# A nanobody against a Nitrospirota single-stranded DNA-binding protein

The target, single-stranded DNA-binding protein from Nitrospirota: MLQVADLVSHPEQYNRQVVVVVGQVADLQTATNRRGKSFYGFLLKDTNGAVKVIGKGKTLVQNGENIVVEGKFSRLRRTGRAIIYNEIQARRILSLDRFSSELIG

The starting nanobody, numbered sequentially like the target: QVQLVETGGGLVQAGGSLRLSCATSGFTFRYYAMGWYRQAPGKERELVASISSGGDTDYADSVKGRFTISRDNAKNTISLEMNSLKPDDTAVYYCNIDWGPFGGLGNWGQGTQVTVSS

Modelled complex:
């Protein structure tokens, strides 16, 4: 399990890999794309860095929540007209605030 | 909360120029790609220019060479310089975070009207 700082300090090392990263949710947004599908996006941050997280569907996380994100990390992703740096495409999210800290592995 | 305030629109003759500005707050601006979108009456909102967190830009074919997007991370603003304006550029212009194929998320500003007369 990685810290956000590990990703942003060594992005080529983790590029295109599934990572498991701990951090705090900031800047949560949800919306529907042009094809009518729901999505969410937020900043996953710790004291030394931040990475963007996107995911499909609706999410139960809230700003300020401590979470673990499992997903594919991209150092740089070109998609449509966007060039996006340091992003996790989330597969699973676990809230640490709704689970015992002794169970985090 | 994400807040987005667009300014700088107006009425201009074909061939003219305008500069739009977008003031942002409520998010950590420097981490995000940003985009300018436009919506003409009866049409869907479309992304016309995008700028990455690192300053890389991309444009819709219809505006390439005429529009320039820029950002100021110190002021949390983006701008759109529009040159050689055409009547087809007439629309309400909006800024937002550009999440790529997810488009703009969540909250939209009021937009700023650009009207290009022939």
């Amino acid at each position: 399990m990685l810290q956000v700082a590990d990703l942003v300090s060594h992005p080529e090392q983790y590029n295109r890999q599934v990572v498991v990263v701990v951090g705090q949710v900031a800047d949560l947004q949800t919306a529907t794309n042009r094809r009518g599908k729901s999505f969410y996006g937020f900043l996953l941050k710790d004291t030394n860095g931040a990475v963007k997280v996107i995911g499909k569907g609706k999410t139960l996380v809230q700003n300020g929540e401590n979470i673990v994100v499992e997903g594919k990390f991209s150092r740089l992703r070109r998609t449509g007209r966007a060039i996006i740096y340091n992003e996790i495409q989330a597969r699973r999210i676990l809230s640490l605030d709704r689970f015992s800290s002794e169970l985090i592995g | 909360q994400v807040q987005l305030v667009e300014t700088g629109g107006g009425l201009v003759q074909a061939g003219g120029s305008l500069r739009l500005s977008c003031a942002t707050s409520g998010f950590t601006f420097r981490y995000y790609a940003m985009g300018w979108y436009r919506q003409a009456p009866g049409k869907e909102r479309e992304l016309v220019a995008s700028i990455s967190s690192g300053g890389d830009t991309d444009y819709a074919d219809s505006v390439k060479g005429r529009f320039t997007i820029s950002r100021d991370n110190a002021k949390n603003t983006i701008s759109l310089e529009m040159n050689s304006l055409k009547p087809d550029d007439t629309a309400v212009y909006y800024c937002n975070i550009d999440w790529g194929p997810f488009g703009g998320l969540g909250n939209w500003g009021q937009g700023t009207q650009v009207t290009v007369s022939s």

All structures and binding effects here are model predictions, and experiments might show otherwise.

## CDR2 and CDR1

The first trial changed the binder's Asp58→Phe, which improved predicted binding and was kept. Both side chains lay against the target's Arg81. Aspartate had formed no salt bridge there, so a nonpolar surface may have suited the arginine's long side chain better.

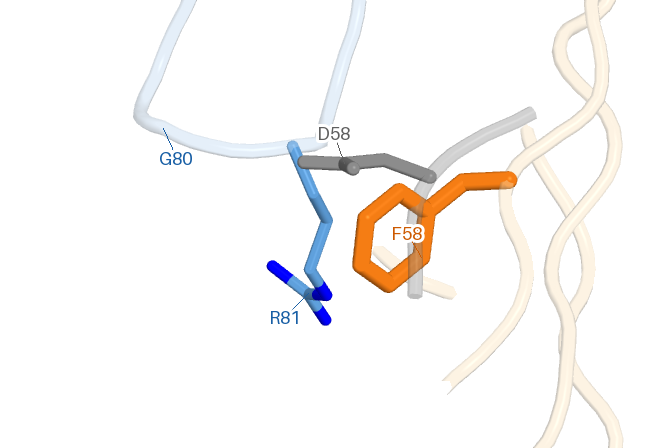
Asp58→Phe beside target Gly80 and Arg81, with the old side chain gray, the new one orange and target residues blue. In every panel, a dashed line is a polar contact in that particular model; only those that persist from model to model count as bonds in the text.

Following Tyr32→Arg in CDR1, the binder was predicted to bind far more weakly. Tyrosine had hydrogen-bonded to the target's Asp27 and rested against Leu43 and Lys52. Arginine left no reliable pose, perhaps because it replaced the ring with a positive charge near that lysine.

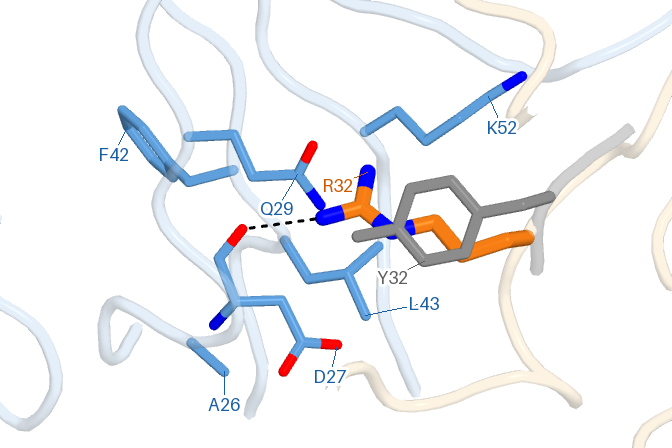
Tyr32→Arg with target Asp27, Leu43 and Lys52.

As a result of Phe27→His, much predicted affinity was lost. The binder's Phe27 had only grazed the target's Asp27, and histidine made no lasting contact. Yet binder Thr28 and Tyr32 each lost a contact with that aspartate, suggesting that phenylalanine supported the loop.

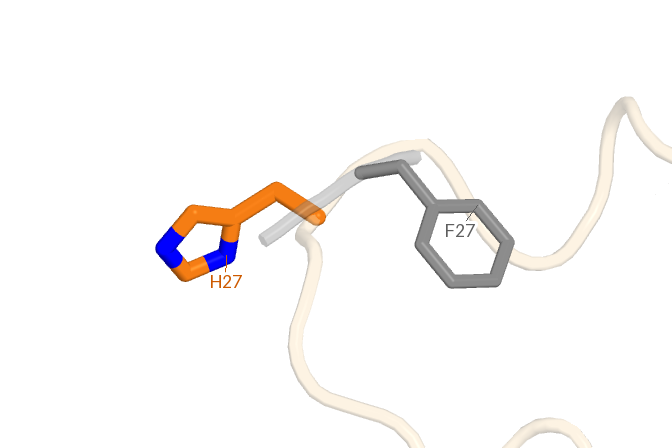
Phe27→His, with the old binder overlaid on the new pose and no target residue close enough to draw.

## CDR3 and the neighboring loops

Here is what Pro101→Phe did: it lowered predicted affinity. Proline had sat against the target's Phe39 and Ile54, whereas phenylalanine merely brushed Ile54, Glu87 and Gln89. The pose shifted, and binder Asp56 lost its hydrogen bond to target Tyr85.

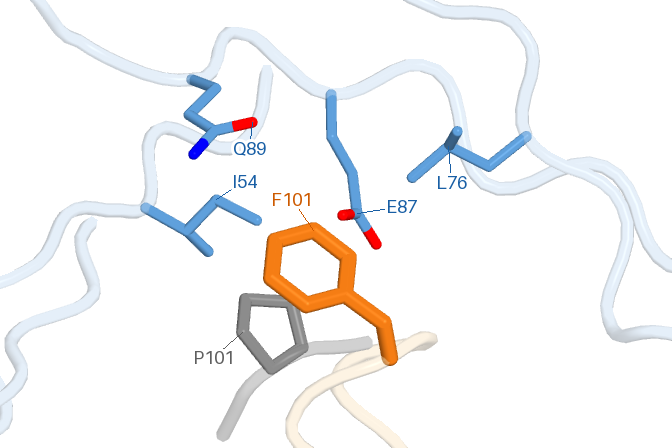
Pro101→Phe near target Ile54, Glu87 and Gln89, with the old binder overlaid on the new pose.

Pro101→Ala also appeared to impair modelled binding. Alanine held no steady contact, the pose moved, and the same hydrogen bond disappeared. Since both larger and smaller side chains fared worse, proline's constrained shape probably mattered.

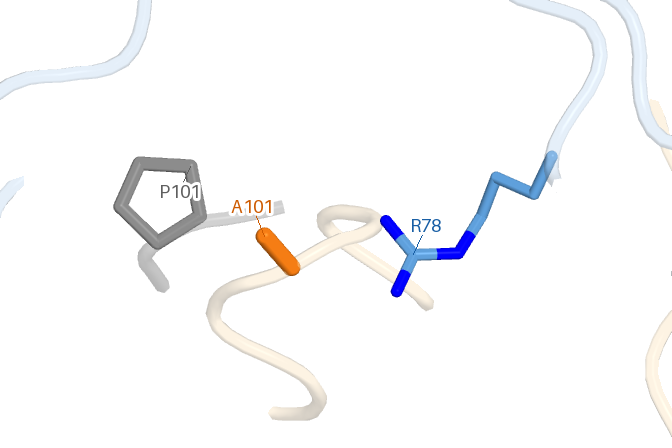
Pro101→Ala near target Arg78, with the old binder overlaid on the new pose.

Applied together to the best design so far, Gly26→Leu, Phe27→Leu, Tyr32→Arg and Asp98→Lys strongly disfavored predicted binding. No dependable pose emerged. Tyr32→Arg had done as much alone, so the trial said little about the other changes.

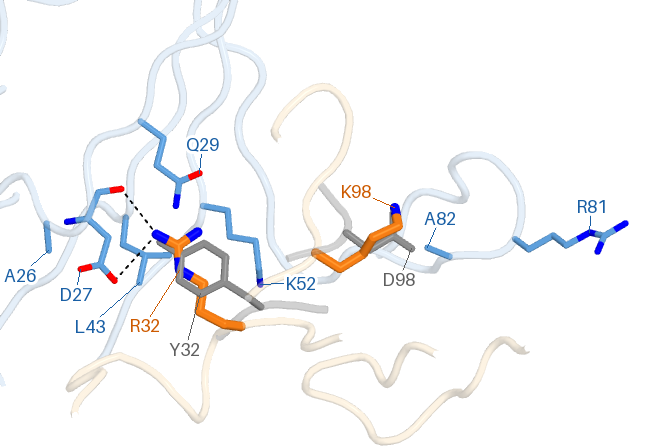
Tyr32→Arg and Asp98→Lys with target Asp27, Leu43, Lys52, Arg81 and Ala82.

What Gly100→Pro did to predicted binding was improve it, and the change was carried forward. Glycine had made no steady contact, but proline settled against the target's Phe39. Binder Pro101 gained target Tyr40 and Gly41, and binder Ser50 hydrogen-bonded to the backbone of target Arg81, although binder Phe102 lost contacts. A stiffer CDR3 may have fitted this surface more readily.

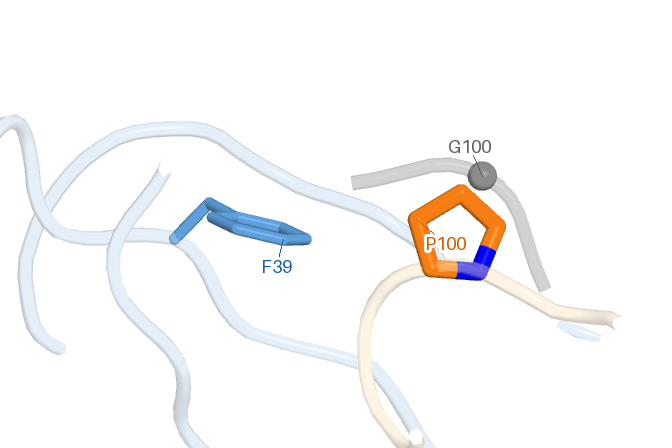
Gly100→Pro beside target Phe39.

Following Pro101→Asn, modelled binding was weaker. Proline had covered the target's Phe39, Tyr40, Gly41 and Ile54, while asparagine only skimmed Phe39 and Ile54. Binder Pro100 also left Phe39. Again, the loop seemed to depend on proline's shape.

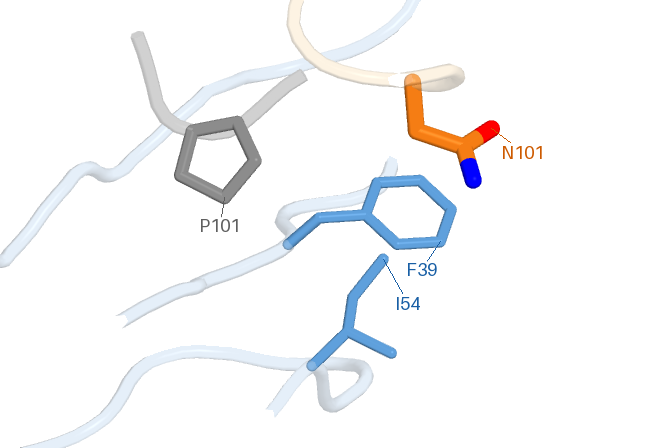
Pro101→Asn near target Phe39 and Ile54, with the old binder overlaid on the new pose.

As a result of Tyr31→Arg, Ser50→Tyr, Asp56→Arg and Asp98→Glu, predicted affinity fell sharply. Arg31 preserved tyrosine's contacts, and Tyr50 added some with the target's Ala82 and Ile83. However, Arg56 gave up the hydrogen bond to target Tyr85, Glu98 lost the salt bridge to target Arg81, and both CDR3 prolines lost contacts. No single change could be blamed.

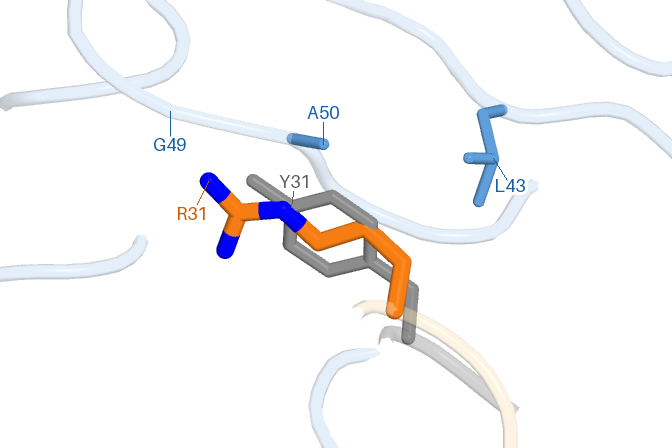
Tyr31→Arg with target Leu43, Gly49 and Ala50.

Here is what Tyr31→Phe, Phe102→Tyr, Gly103→Asp and Leu105→Val did together: they raised predicted affinity, and all four were kept. Phe31 retained tyrosine's contacts with the target's Leu43, Ala50 and Lys52. In a shifted pose, position 102 left target Gln29 for Asn33, Phe39 and Ile54, and its backbone hydrogen-bonded to Arg81.

Positions 103 and 105 had lacked steady contacts. Now Asp103 formed a salt bridge with target Arg81, and Val105 met target Gln29 and Phe39. Better nonpolar coverage and charge pairing may both have helped, but the trial could not separate them.

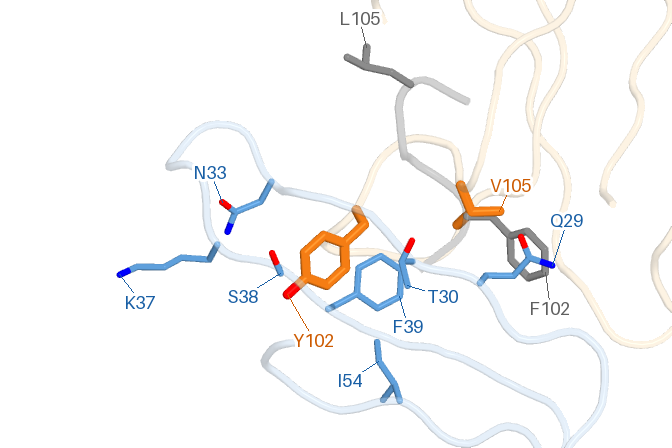
Phe102→Tyr and Leu105→Val with target Gln29, Asn33, Phe39 and Ile54, with the old binder overlaid on the new pose.

Asp98→Val appeared to have essentially no effect on predicted binding and was not adopted. Valine surrendered the salt bridge to the target's Arg81 and made only glancing contacts, while binder Ser50 regained its hydrogen bond to that residue's backbone. The bridge seemed dispensable, possibly because binder Asp103 offered another negative charge.

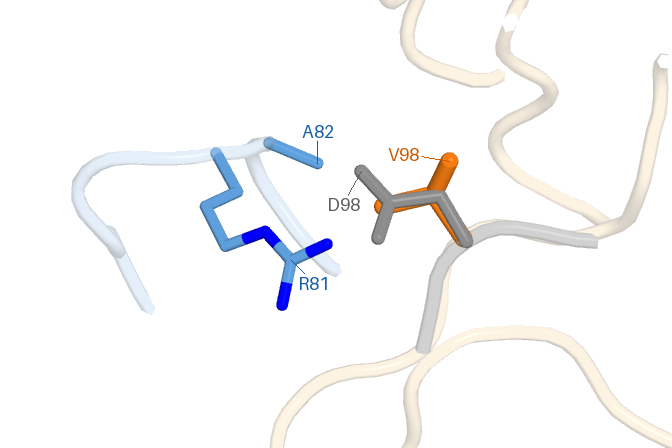
Asp98→Val beside target Arg81 and Ala82.

## CDR1 near the target's Asp27

Applied to the best design so far, Thr28→Gly disfavored modelled binding. The backbone hydrogen bond to the target's Asp27 survived, but threonine's second hydrogen bond and its contact with target Leu43 vanished. Its hydroxyl and methyl groups probably both contributed.

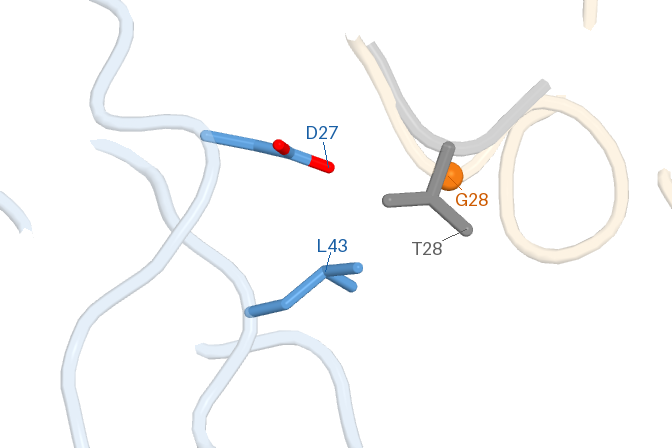
Thr28→Gly with target Asp27 and Leu43.

What Phe27→Gln did to predicted binding was reduce it greatly. Glutamine lost even phenylalanine's faint contact and, as with histidine, binder Thr28 lost its backbone hydrogen bond to target Asp27. Both results suggested that the nonpolar ring held CDR1 in shape.

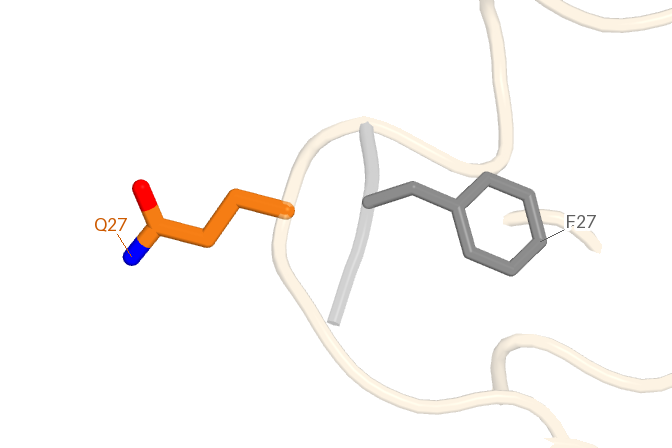
Phe27→Gln, with the old binder overlaid on the new pose and no target residue close enough to draw.

Following Gly26→Thr, the binder was expected to bind much more weakly. Either residue scarcely reached the target's Asp27, but binder Thr28 lost both hydrogen bonds to it, and binder Tyr32 no longer packed against it. Glycine may have allowed a backbone turn that threonine resisted.

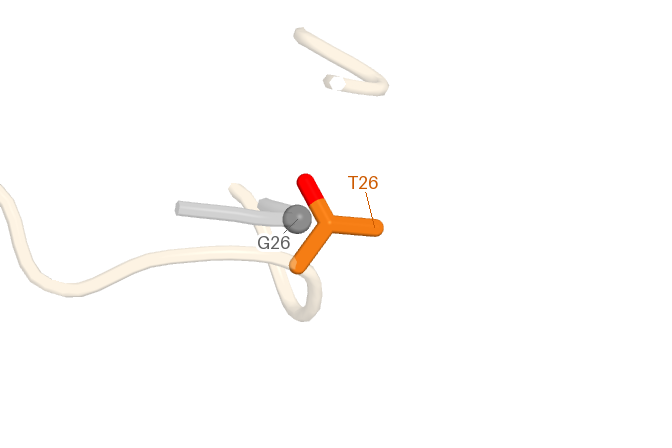
Gly26→Thr, with no target residue close enough to draw.

## Around the target's Arg77 to Tyr85

As a result of Pro100→Gln, a great deal of predicted affinity was lost. By now, proline nestled among the target's Thr79, Arg81, Ala82 and Ile84, with a backbone hydrogen bond to Arg77. Glutamine traded that bond for others to Thr79 and the Ala82 backbone, while binder Trp99 lost target Phe39 and Val53. As the comparison with glycine had suggested, rigidity seemed valuable here.

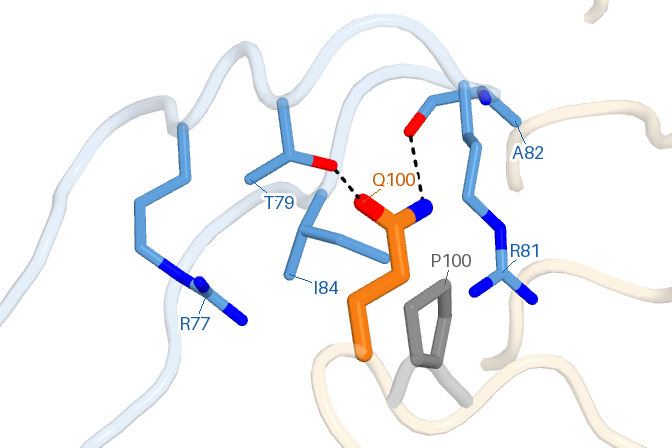
Pro100→Gln among target Arg77, Thr79, Arg81, Ala82 and Ile84.

Here is what Ala33→Gly, Ser50→Asp, Ser52→His and Ser53→Asp did: they lowered predicted affinity steeply. Positions 33 and 50 had little contact before or after. Asp53 gained a salt bridge to the target's Lys52, but the pose shifted, and His52 lay against target Tyr85 instead of hydrogen-bonding to the Ile83 backbone. The new bridge evidently could not offset the combined disruption.

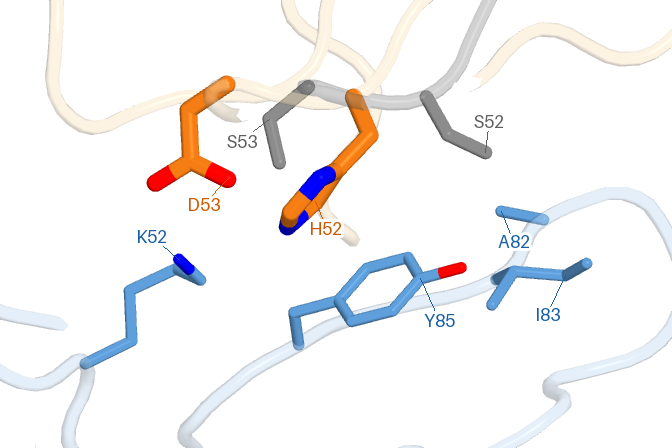
Ser52→His and Ser53→Asp with target Lys52, Ile83 and Tyr85.

Together, Tyr32→Leu, Asp56→Val, Phe58→Trp and Gly104→Leu appeared to impair modelled binding. Leu104 reached the target's Gln29, Thr30 and Tyr40, and Trp58 stayed on Arg81. But Leu32 and Val56 could not make their predecessors' hydrogen bonds to target Asp27 and Tyr85, respectively. Those losses may have outweighed the added packing, though neither was tested alone.

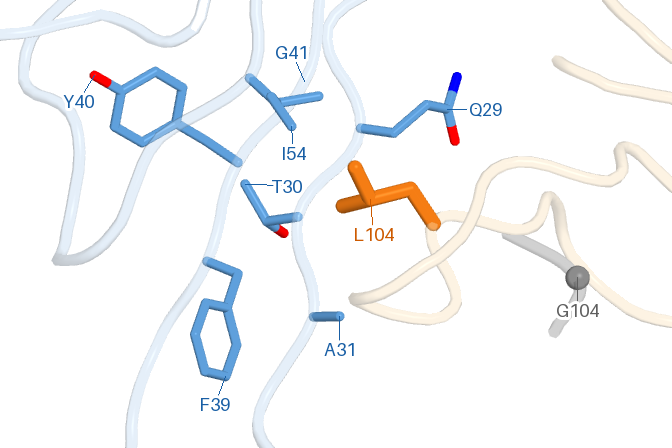
Gly104→Leu near target Gln29, Thr30 and Tyr40, with the old binder overlaid on the new pose.

Applied to the best design so far, Phe58→Leu was roughly neutral for predicted binding, and phenylalanine stayed. Leucine kept the target's Arg81 and exchanged Gly80 for Ala82 and Ile83. Nonpolar bulk seemed sufficient here, even without a ring.

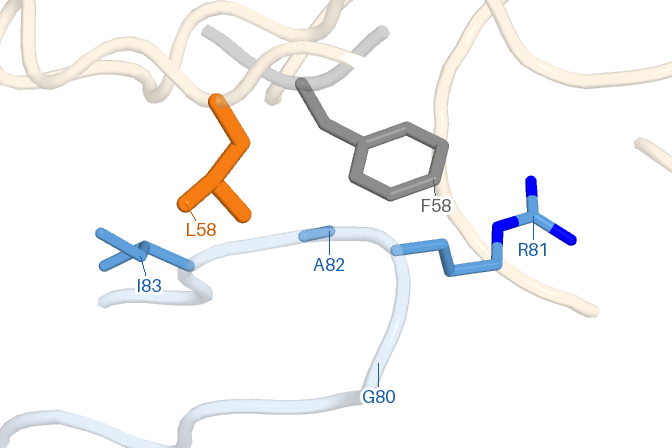
Phe58→Leu with target Gly80, Arg81, Ala82 and Ile83.

## The whole interface

The best design overall carried Tyr31→Phe, Asp58→Phe, Gly100→Pro, Phe102→Tyr, Gly103→Asp and Leu105→Val. It was predicted to bind far better than the starting nanobody, with a confidently modelled interface.

Its sequence: QVQLVETGGGLVQAGGSLRLSCATSGFTFRFYAMGWYRQAPGKERELVASISSGGDTFYADSVKGRFTISRDNAKNTISLEMNSLKPDDTAVYYCNIDWPPYDGVGNWGQGTQVTVSS

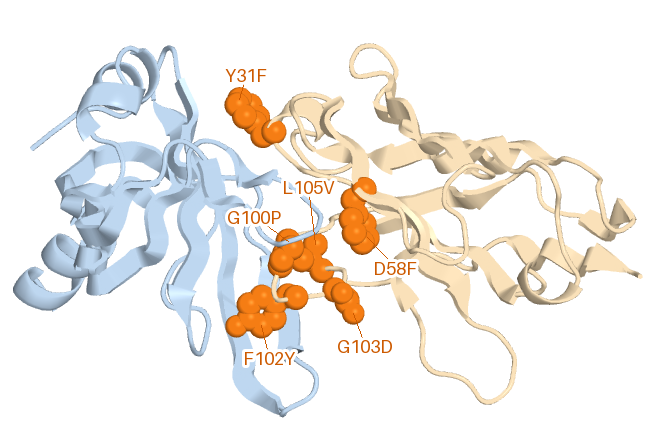
The final complex, with the target pale blue, the binder pale orange and side chains that differ from the start as orange spheres.

Around the target's Asp27, Leu43 and Lys52, the predictions favored the binder's hydrogen-bonding Thr28 and Tyr32, alongside an aromatic residue at 31. Binder Gly26 and Phe27 mattered greatly despite hardly touching the target.

In CDR3, they favored prolines at 100 and 101, with Trp99, Tyr102 and Val105 covering the target's nonpolar surface around Phe39 and Ile54. Near target Arg81, they favored nonpolar bulk at binder position 58. Binder Asp103 paired with that arginine, though it was never tested alone, while Asp98 was replaceable by valine. Binder Ser52 and Asp56 supplied hydrogen bonds to target Ile83 and Tyr85.

The predictions argued against a side chain at binder position 26, polar replacements at 27, glycine at 28, arginine at 32 and the removal of either CDR3 proline, even when new contacts appeared in exchange.